Designing a minibinder against a disaggregatase related repeat

The target, a disaggregatase related repeat from Longilinea arvoryzae, has this sequence: MIDIRPDFNGEMRGLLRFDLSAIPAGATILSAHLYLTPTDANNGQVNMIYRLTSNWYEETATWNEPWGVPGGDYDPASLYGDFDAGSTGCVTRVDVTNLITGWVDGTYANYGLLITAAGPRSFARYISKDDPAHPDLAPRLDVVYIP

The starting binder, 64 residues long, has this one: MRLELEAQTIVSIFENREAAERFIRRARRAGIEVRVREREDPSREVYRARLRREGGRLVAYVEI

The predicted pose of the binder on its target:
């Protein structure tokens, strides 16, 4: 479950990382899309995807650790996606081609991505729902490339 | 060529205890199993959740 909430009495953010090691060095990325399924979304909340700039670990990352800036070290000028949280149960598709390209071509270290929210008045929830009838509702990344 | 990936790592981070408690309530309301561990050192601010896939179900491990 990934809860995204702007700064109003306790902010919430998501940290995601994908293992891209199966993509060969020198590959050309034709397209890449991140798929998220909201389970409790408010109309009009905008979520943003940024590239994380500091390494972190699943077992230790918090709001304060390991960041130089609490809430995650990211480049705010490198917005890779902004999107409406959408409707409950409707898959949200985010074009992240430029982000994946920068990781694969070595421009950036792959420290994963940060999902945040802007605005004063809403929530979004992206739950990875593991229903045996709907195994494709978890966060997933589709990459099309030329080796 | 086409590659489909699930996230290798998913972590939720919370600014404060109130945010973490809200996450717990909403996760349980959504039918997600939540396992909560309270911190041993109250001077450490450790408000986070990890998502794990266990036996075909998603489980949230929350530290508060």

The binder pairs its strands with the target's through backbone hydrogen bonds. Its first strand runs along target Leu141, Val143 and Tyr145, and its second along target Arg13, Leu15 and Arg17. Its first helix lies over target Met12, while its fourth strand meets the target loop from Glu58 to Thr62.

All structures and binding effects described here come from computation, not measurement. Each trial alters the baseline, meaning the best design so far, and is compared with it.

1. Swapping Leu5 to Val in the binder's first strand leaves predicted binding about the same. Both residues rest against target Leu141 and hydrogen bond with its backbone. Strand pairing uses main-chain atoms, which may be why a shorter hydrophobic side chain serves equally well. Leu5 stays.

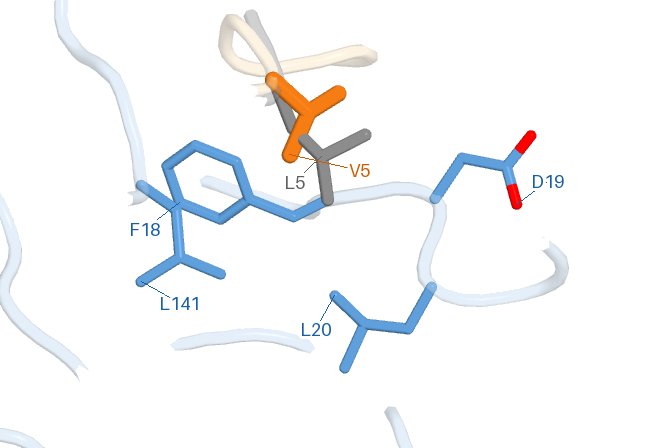
Leu5 to Val, with the old side chain in gray, the new one in orange, and target Phe18, Asp19, Leu20 and Leu141 in blue. Throughout, dashed lines are the polar contacts of just the one model drawn; the text goes by what most predictions agree on, which may be fewer bonds.

2. With Ala7 to Pro, in the loop between the binder's first two strands, and Arg22 to Glu, in its first helix, the design ranks higher. Proline keeps alanine's contact with target Phe18 and adds target Pro139. Glutamate still lies against target Met12 but removes a positive charge near target Arg5, which now forms a salt bridge with binder Glu18. Better packing and less repulsion are both plausible causes, and the trial cannot separate them. Both swaps enter the baseline.

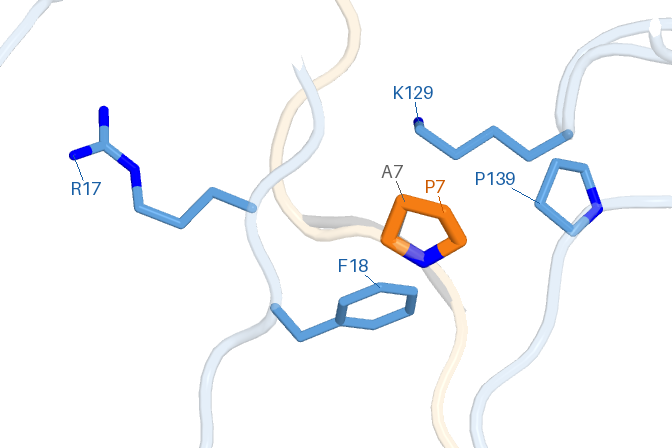
Ala7 to Pro, with target Arg17, Phe18, Lys129 and Pro139.

3. Thr9 to Val, in the binder's second strand, has a roughly neutral predicted effect. The similarly shaped valine keeps the backbone bond to target Arg17 and the packing against target Trp56 and Glu58, so the hydroxyl appears dispensable. The baseline is unchanged.

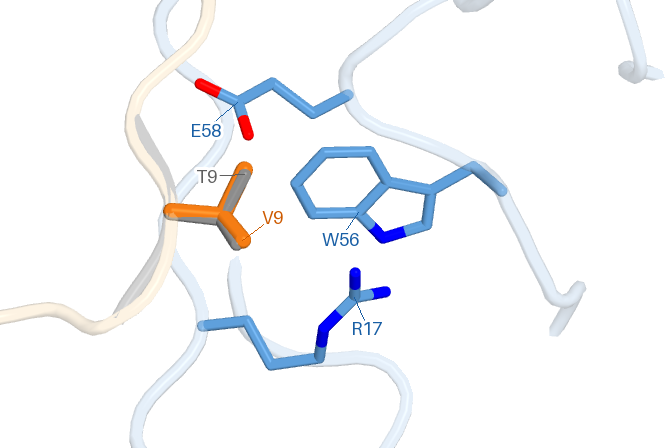
Thr9 to Val beside target Arg17, Trp56 and Glu58.

4. Changing Val46 to Leu in a binder loop hardly moves the ranking. Valine only grazes target Thr62, whereas the longer leucine settles against it. That fuller contact seems to be worth little, and Val46 remains.

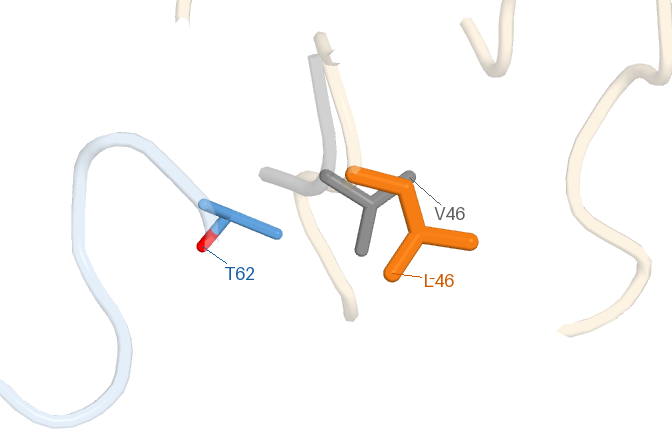
Val46 to Leu next to target Thr62.

5. Together, Gln8 to Glu and Thr9 to Val in the binder's second strand rank about level with the baseline. Both positions keep their backbone bonds to target Arg17. Glu8 still contacts target Phe18 and Asp19, though it puts a negative charge beside that aspartate, and Val9 adds packing against Arg17. Neither swap is kept.

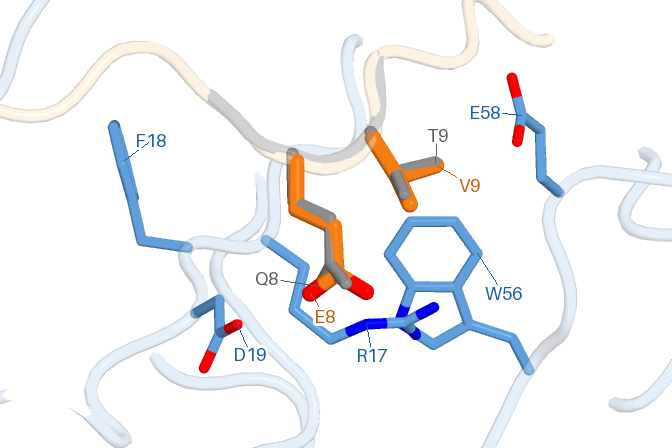
Gln8 to Glu and Thr9 to Val, with target Arg17, Phe18, Asp19, Trp56 and Glu58.

6. Arg39 to Lys in a binder loop and Arg48 to Lys in the fourth strand make little difference to predicted binding. Position 39 has no lasting target contact either way. Lys48 loses arginine's packing but still hydrogen bonds to the backbone of target Glu58, Glu59 and Ala61, suggesting that either positive donor suits this loop. Both arginines stay.

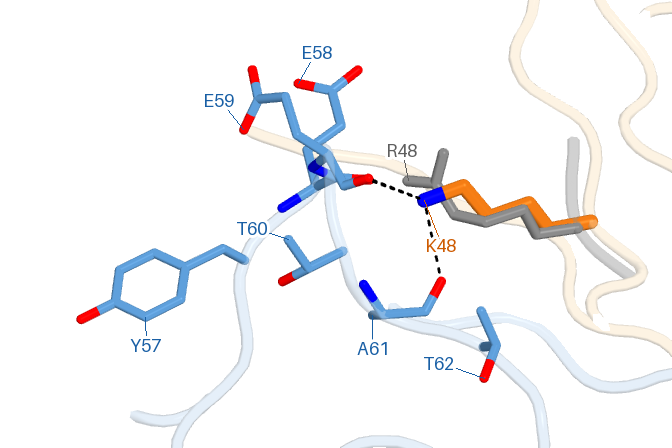
Arg48 to Lys and the target stretch from Tyr57 to Thr62.

7. After Phe14 to Ser in its second strand, the binder is predicted to bind more weakly. The aromatic ring lies against target Met12, while serine only brushes target Glu11, Met12 and Trp63. A small polar group probably cannot replace the ring's hydrophobic cover over methionine. Phe14 is retained.

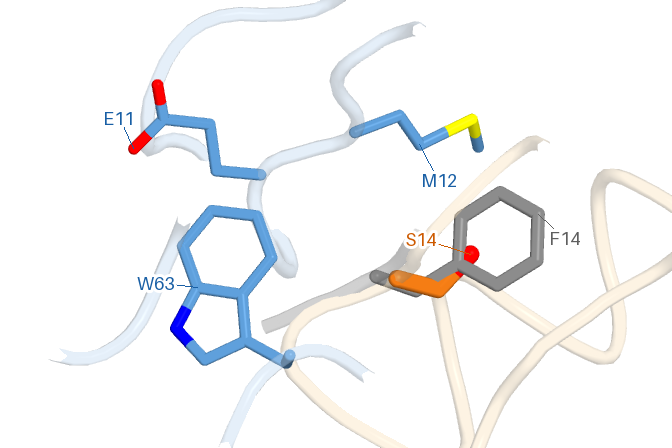
Phe14 to Ser, with target Glu11, Met12 and Trp63.

8. Glu45 to Asn, in a binder loop, ranks much as the baseline does. Glutamate makes glancing contact with target Thr62 and Asn64. Asparagine rests against Asn64 and gains a backbone hydrogen bond to Thr62, but these bring no evident benefit, and the swap is dropped.

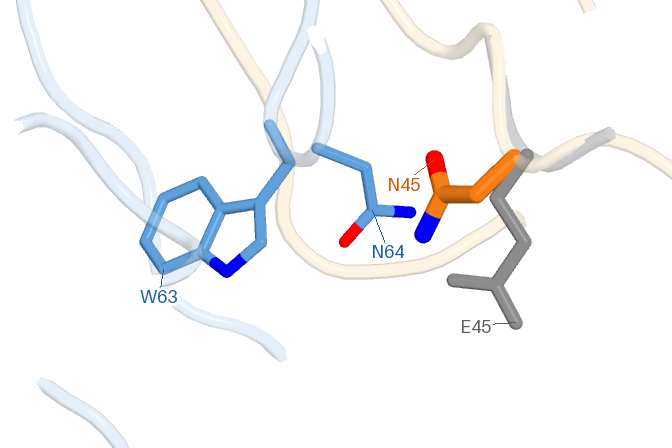
Glu45 to Asn near target Trp63 and Asn64.

9. For Ile13 to Tyr in the binder's second strand, with Asn16 to Gln in the following loop, the predicted effect is negative. Tyrosine keeps isoleucine's contacts with target Arg13, Leu15, Thr62, Trp63 and Gly71, adds Gly14 and Leu114, and hydrogen bonds to the Gly71 backbone. Gln16 sits more closely on target Asn9 and Gly10. Among the losses elsewhere is the salt bridge from binder Glu18 to target Arg5. Fitting the larger residues may disturb the wider interface, though neither can be blamed alone. Both are discarded.

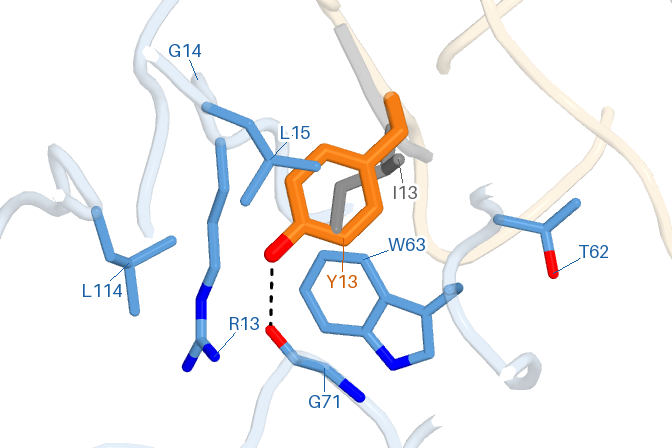
Ile13 to Tyr among target Arg13, Gly14, Leu15, Thr62, Trp63, Gly71 and Leu114.

10. Ser12 to Phe, also in the second strand, gives a binder predicted to bind more tightly. Serine scarcely reaches the target, whereas the ring packs against target Gly14, Ala124 and Arg125. Nearby, binder Phe23 gains target Met12 and binder Leu51 gains target Ile127, although binder Ile10 loses some packing. The ring probably fills space that serine leaves empty. Phe12 joins the baseline.

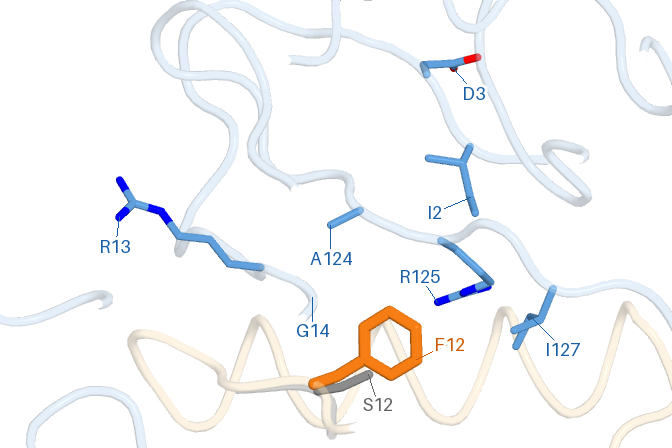
Ser12 to Phe, with target Ile2, Asp3, Arg13, Gly14, Ala124, Arg125 and Ile127.

11. The ranking holds about steady with Arg26 to Lys in the binder's first helix. A salt bridge to target Asp40 gives way to one with target Asp3, and lysine also touches target Met1 and approaches the positive target Arg5. The gains and losses may cancel. Arg26 stays.

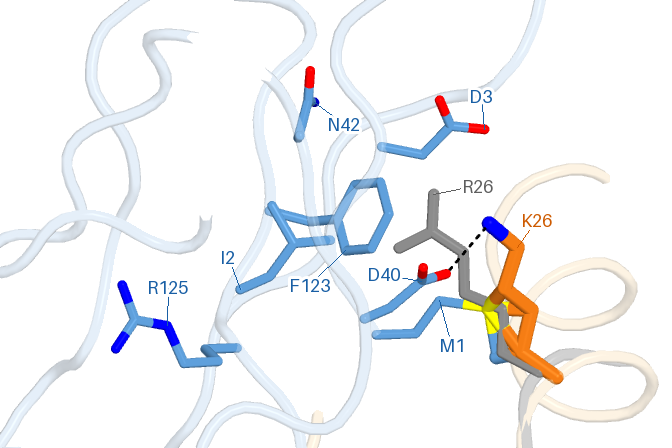
Arg26 to Lys, with target residues including Met1, Asp3, Asp40 and Arg125.

12. Ala19 to Val, in the same helix, has a positive predicted effect. Alanine contacts target Gly10, while valine also reaches target Glu11, Met12 and Pro120. In addition, binder Phe12 meets target Ile127, binder Glu18 meets target Phe8, and binder Asn16 hydrogen bonds to the backbone of target Asn9. The branched side chain seems to seat the helix more snugly. Val19 is carried forward.

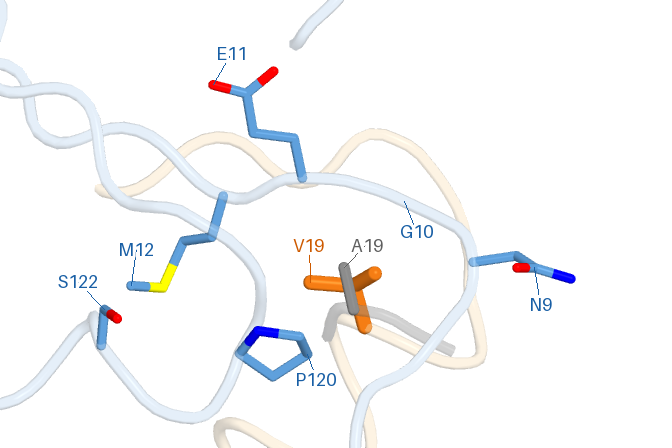
Ala19 to Val, with target Asn9, Gly10, Glu11, Met12, Pro120 and Ser122.

13. Tried alone, Gln8 to Glu in the binder's second strand leaves predicted binding essentially unchanged. The backbone bond to target Arg17 survives, but glutamate loses contact with target Phe18 and sits by the like-charged target Asp19. A salt bridge gained between binder Arg52 and target Glu58 may compensate. Gln8 remains.

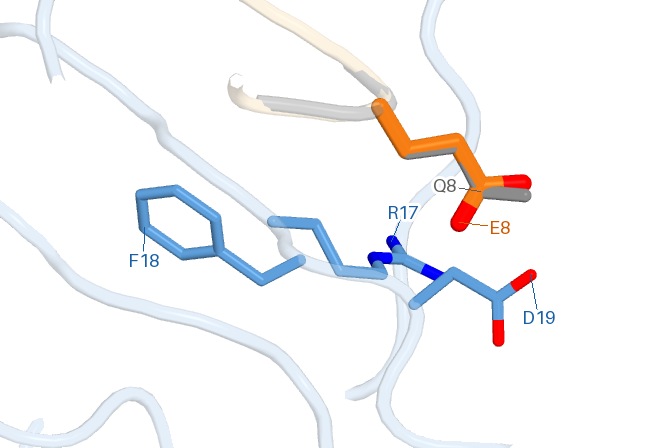
Gln8 to Glu beside target Arg17, Phe18 and Asp19.

14. On the current baseline, the binder loop swap Glu45 to Asn ranks about the same. Glutamate now has no consistent target contact, and asparagine only skims target Asn64. The position appears peripheral, and Glu45 stays.

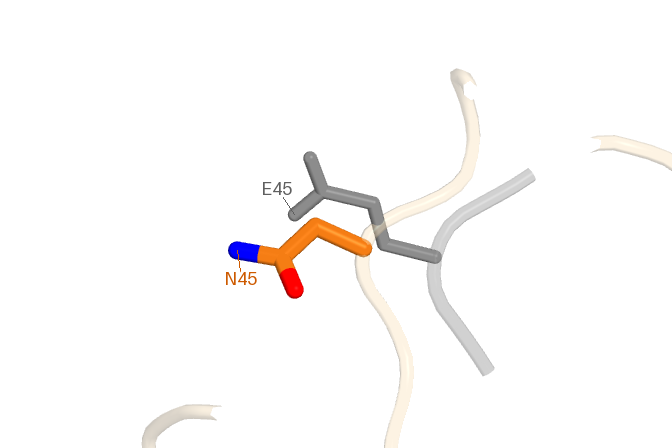
Glu45 to Asn, with no target residue near enough to draw.

15. With Leu51 to Asn in the binder's fourth strand, the design ranks lower. Leucine has only a faint contact with target Ile127, and asparagine has none that persists, so the contacts do not readily explain the result. One possibility is that leucine supports the binder's own fold, since asparagine is polar and generally less suited to strands. Leu51 is retained.

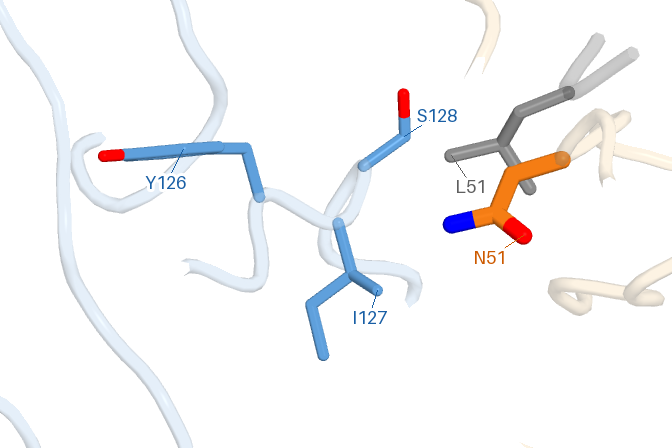
Leu51 to Asn, with target Tyr126, Ile127 and Ser128.

16. Glu6 to Tyr, in the loop after the binder's first strand, is predicted to be about neutral. Glutamate lightly touches target Phe18 and Pro139, while tyrosine lies against target Arg140. Binder Gln8 and Thr9, however, lose their backbone bonds to target Arg17, which may offset the new packing. The swap is not kept.

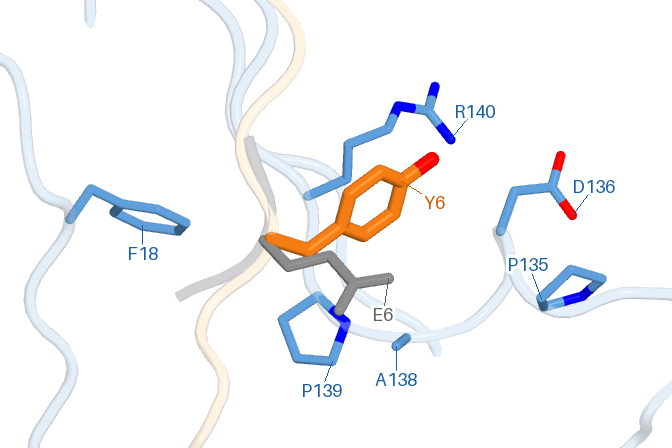
Glu6 to Tyr, with target residues including Phe18, Pro139 and Arg140.

17. Combining Gln8 to Glu in the binder's second strand with Val46 to Pro in a loop yields no clear change in rank. Glu8 keeps glutamine's contacts despite the nearby negative charge of target Asp19. Proline makes less contact with target Thr62 than valine does, but binder Glu45 now hydrogen bonds to that threonine, perhaps making up the difference. The baseline stands.

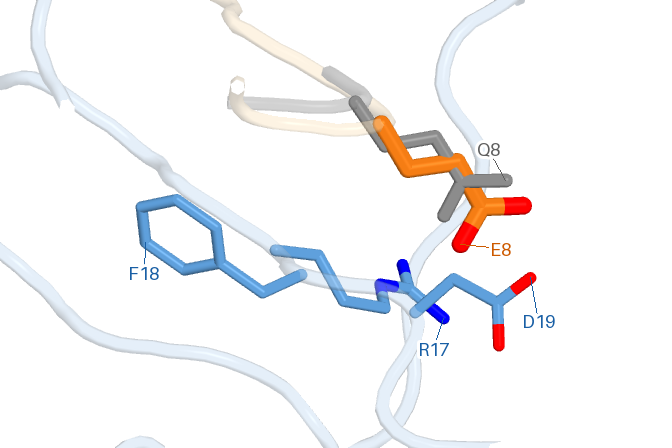
Gln8 to Glu, with target Arg17, Phe18 and Asp19.

18. Leu58 to Val, in the binder's fifth strand, is predicted to bind about as tightly as the baseline. Neither side chain keeps a contact with the target, which fits the lack of effect. Leu58 stays.

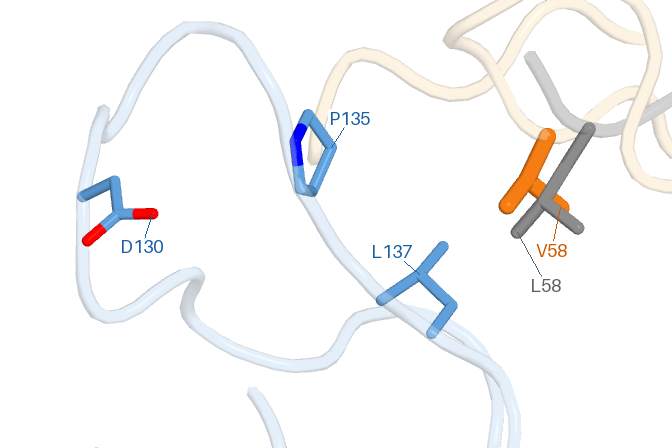
Leu58 to Val, with target Asp130, Pro135 and Leu137.

The best design overall carries Ala7 to Pro, Ser12 to Phe, Ala19 to Val and Arg22 to Glu. It ranks far higher than the start, and its interface is predicted with confidence.

Its sequence is: MRLELEPQTIVFIFENREVAEEFIRRARRAGIEVRVREREDPSREVYRARLRREGGRLVAYVEI

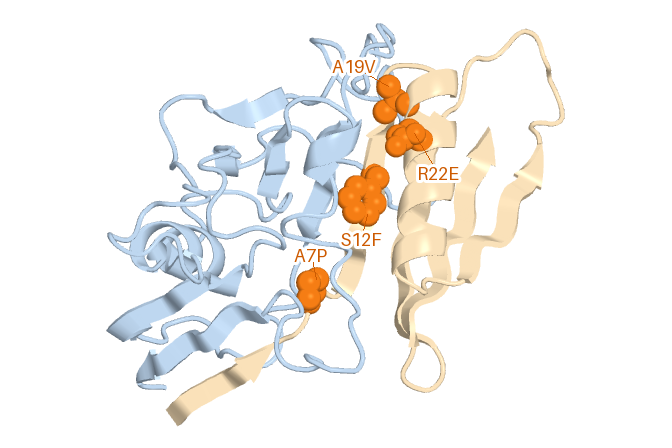
The final complex, with the target in pale blue, the binder in pale orange and side chains that differ from the start as orange spheres.

Against this target, the predictions favor paired strands surrounded by well-fitted hydrophobic side chains. Binder positions 1, 3 and 5 pair with target Tyr145, Val143 and Leu141, and positions 8, 9, 11 and 13 with target Arg17, Leu15 and Arg13. Around target Met12, the models prefer phenylalanine to serine at binder positions 12 and 14, and valine to alanine at 19. In the final complex all of these touch Met12, with Phe12 also reaching target Ile127. Binder Pro7 and Glu22 are favored as a pair, and either arginine or lysine at 48 can hydrogen bond to the target backbone around Glu58.

The predictions argue against serine at binder position 14, asparagine in place of Leu51, and the combination of Tyr13 with Gln16. They are largely indifferent to the swaps tried at binder loop positions 6, 45 and 46, where extra contacts bring no clear gain. What they favor most clearly is nonpolar packing where the binder's second strand and first helix meet the target.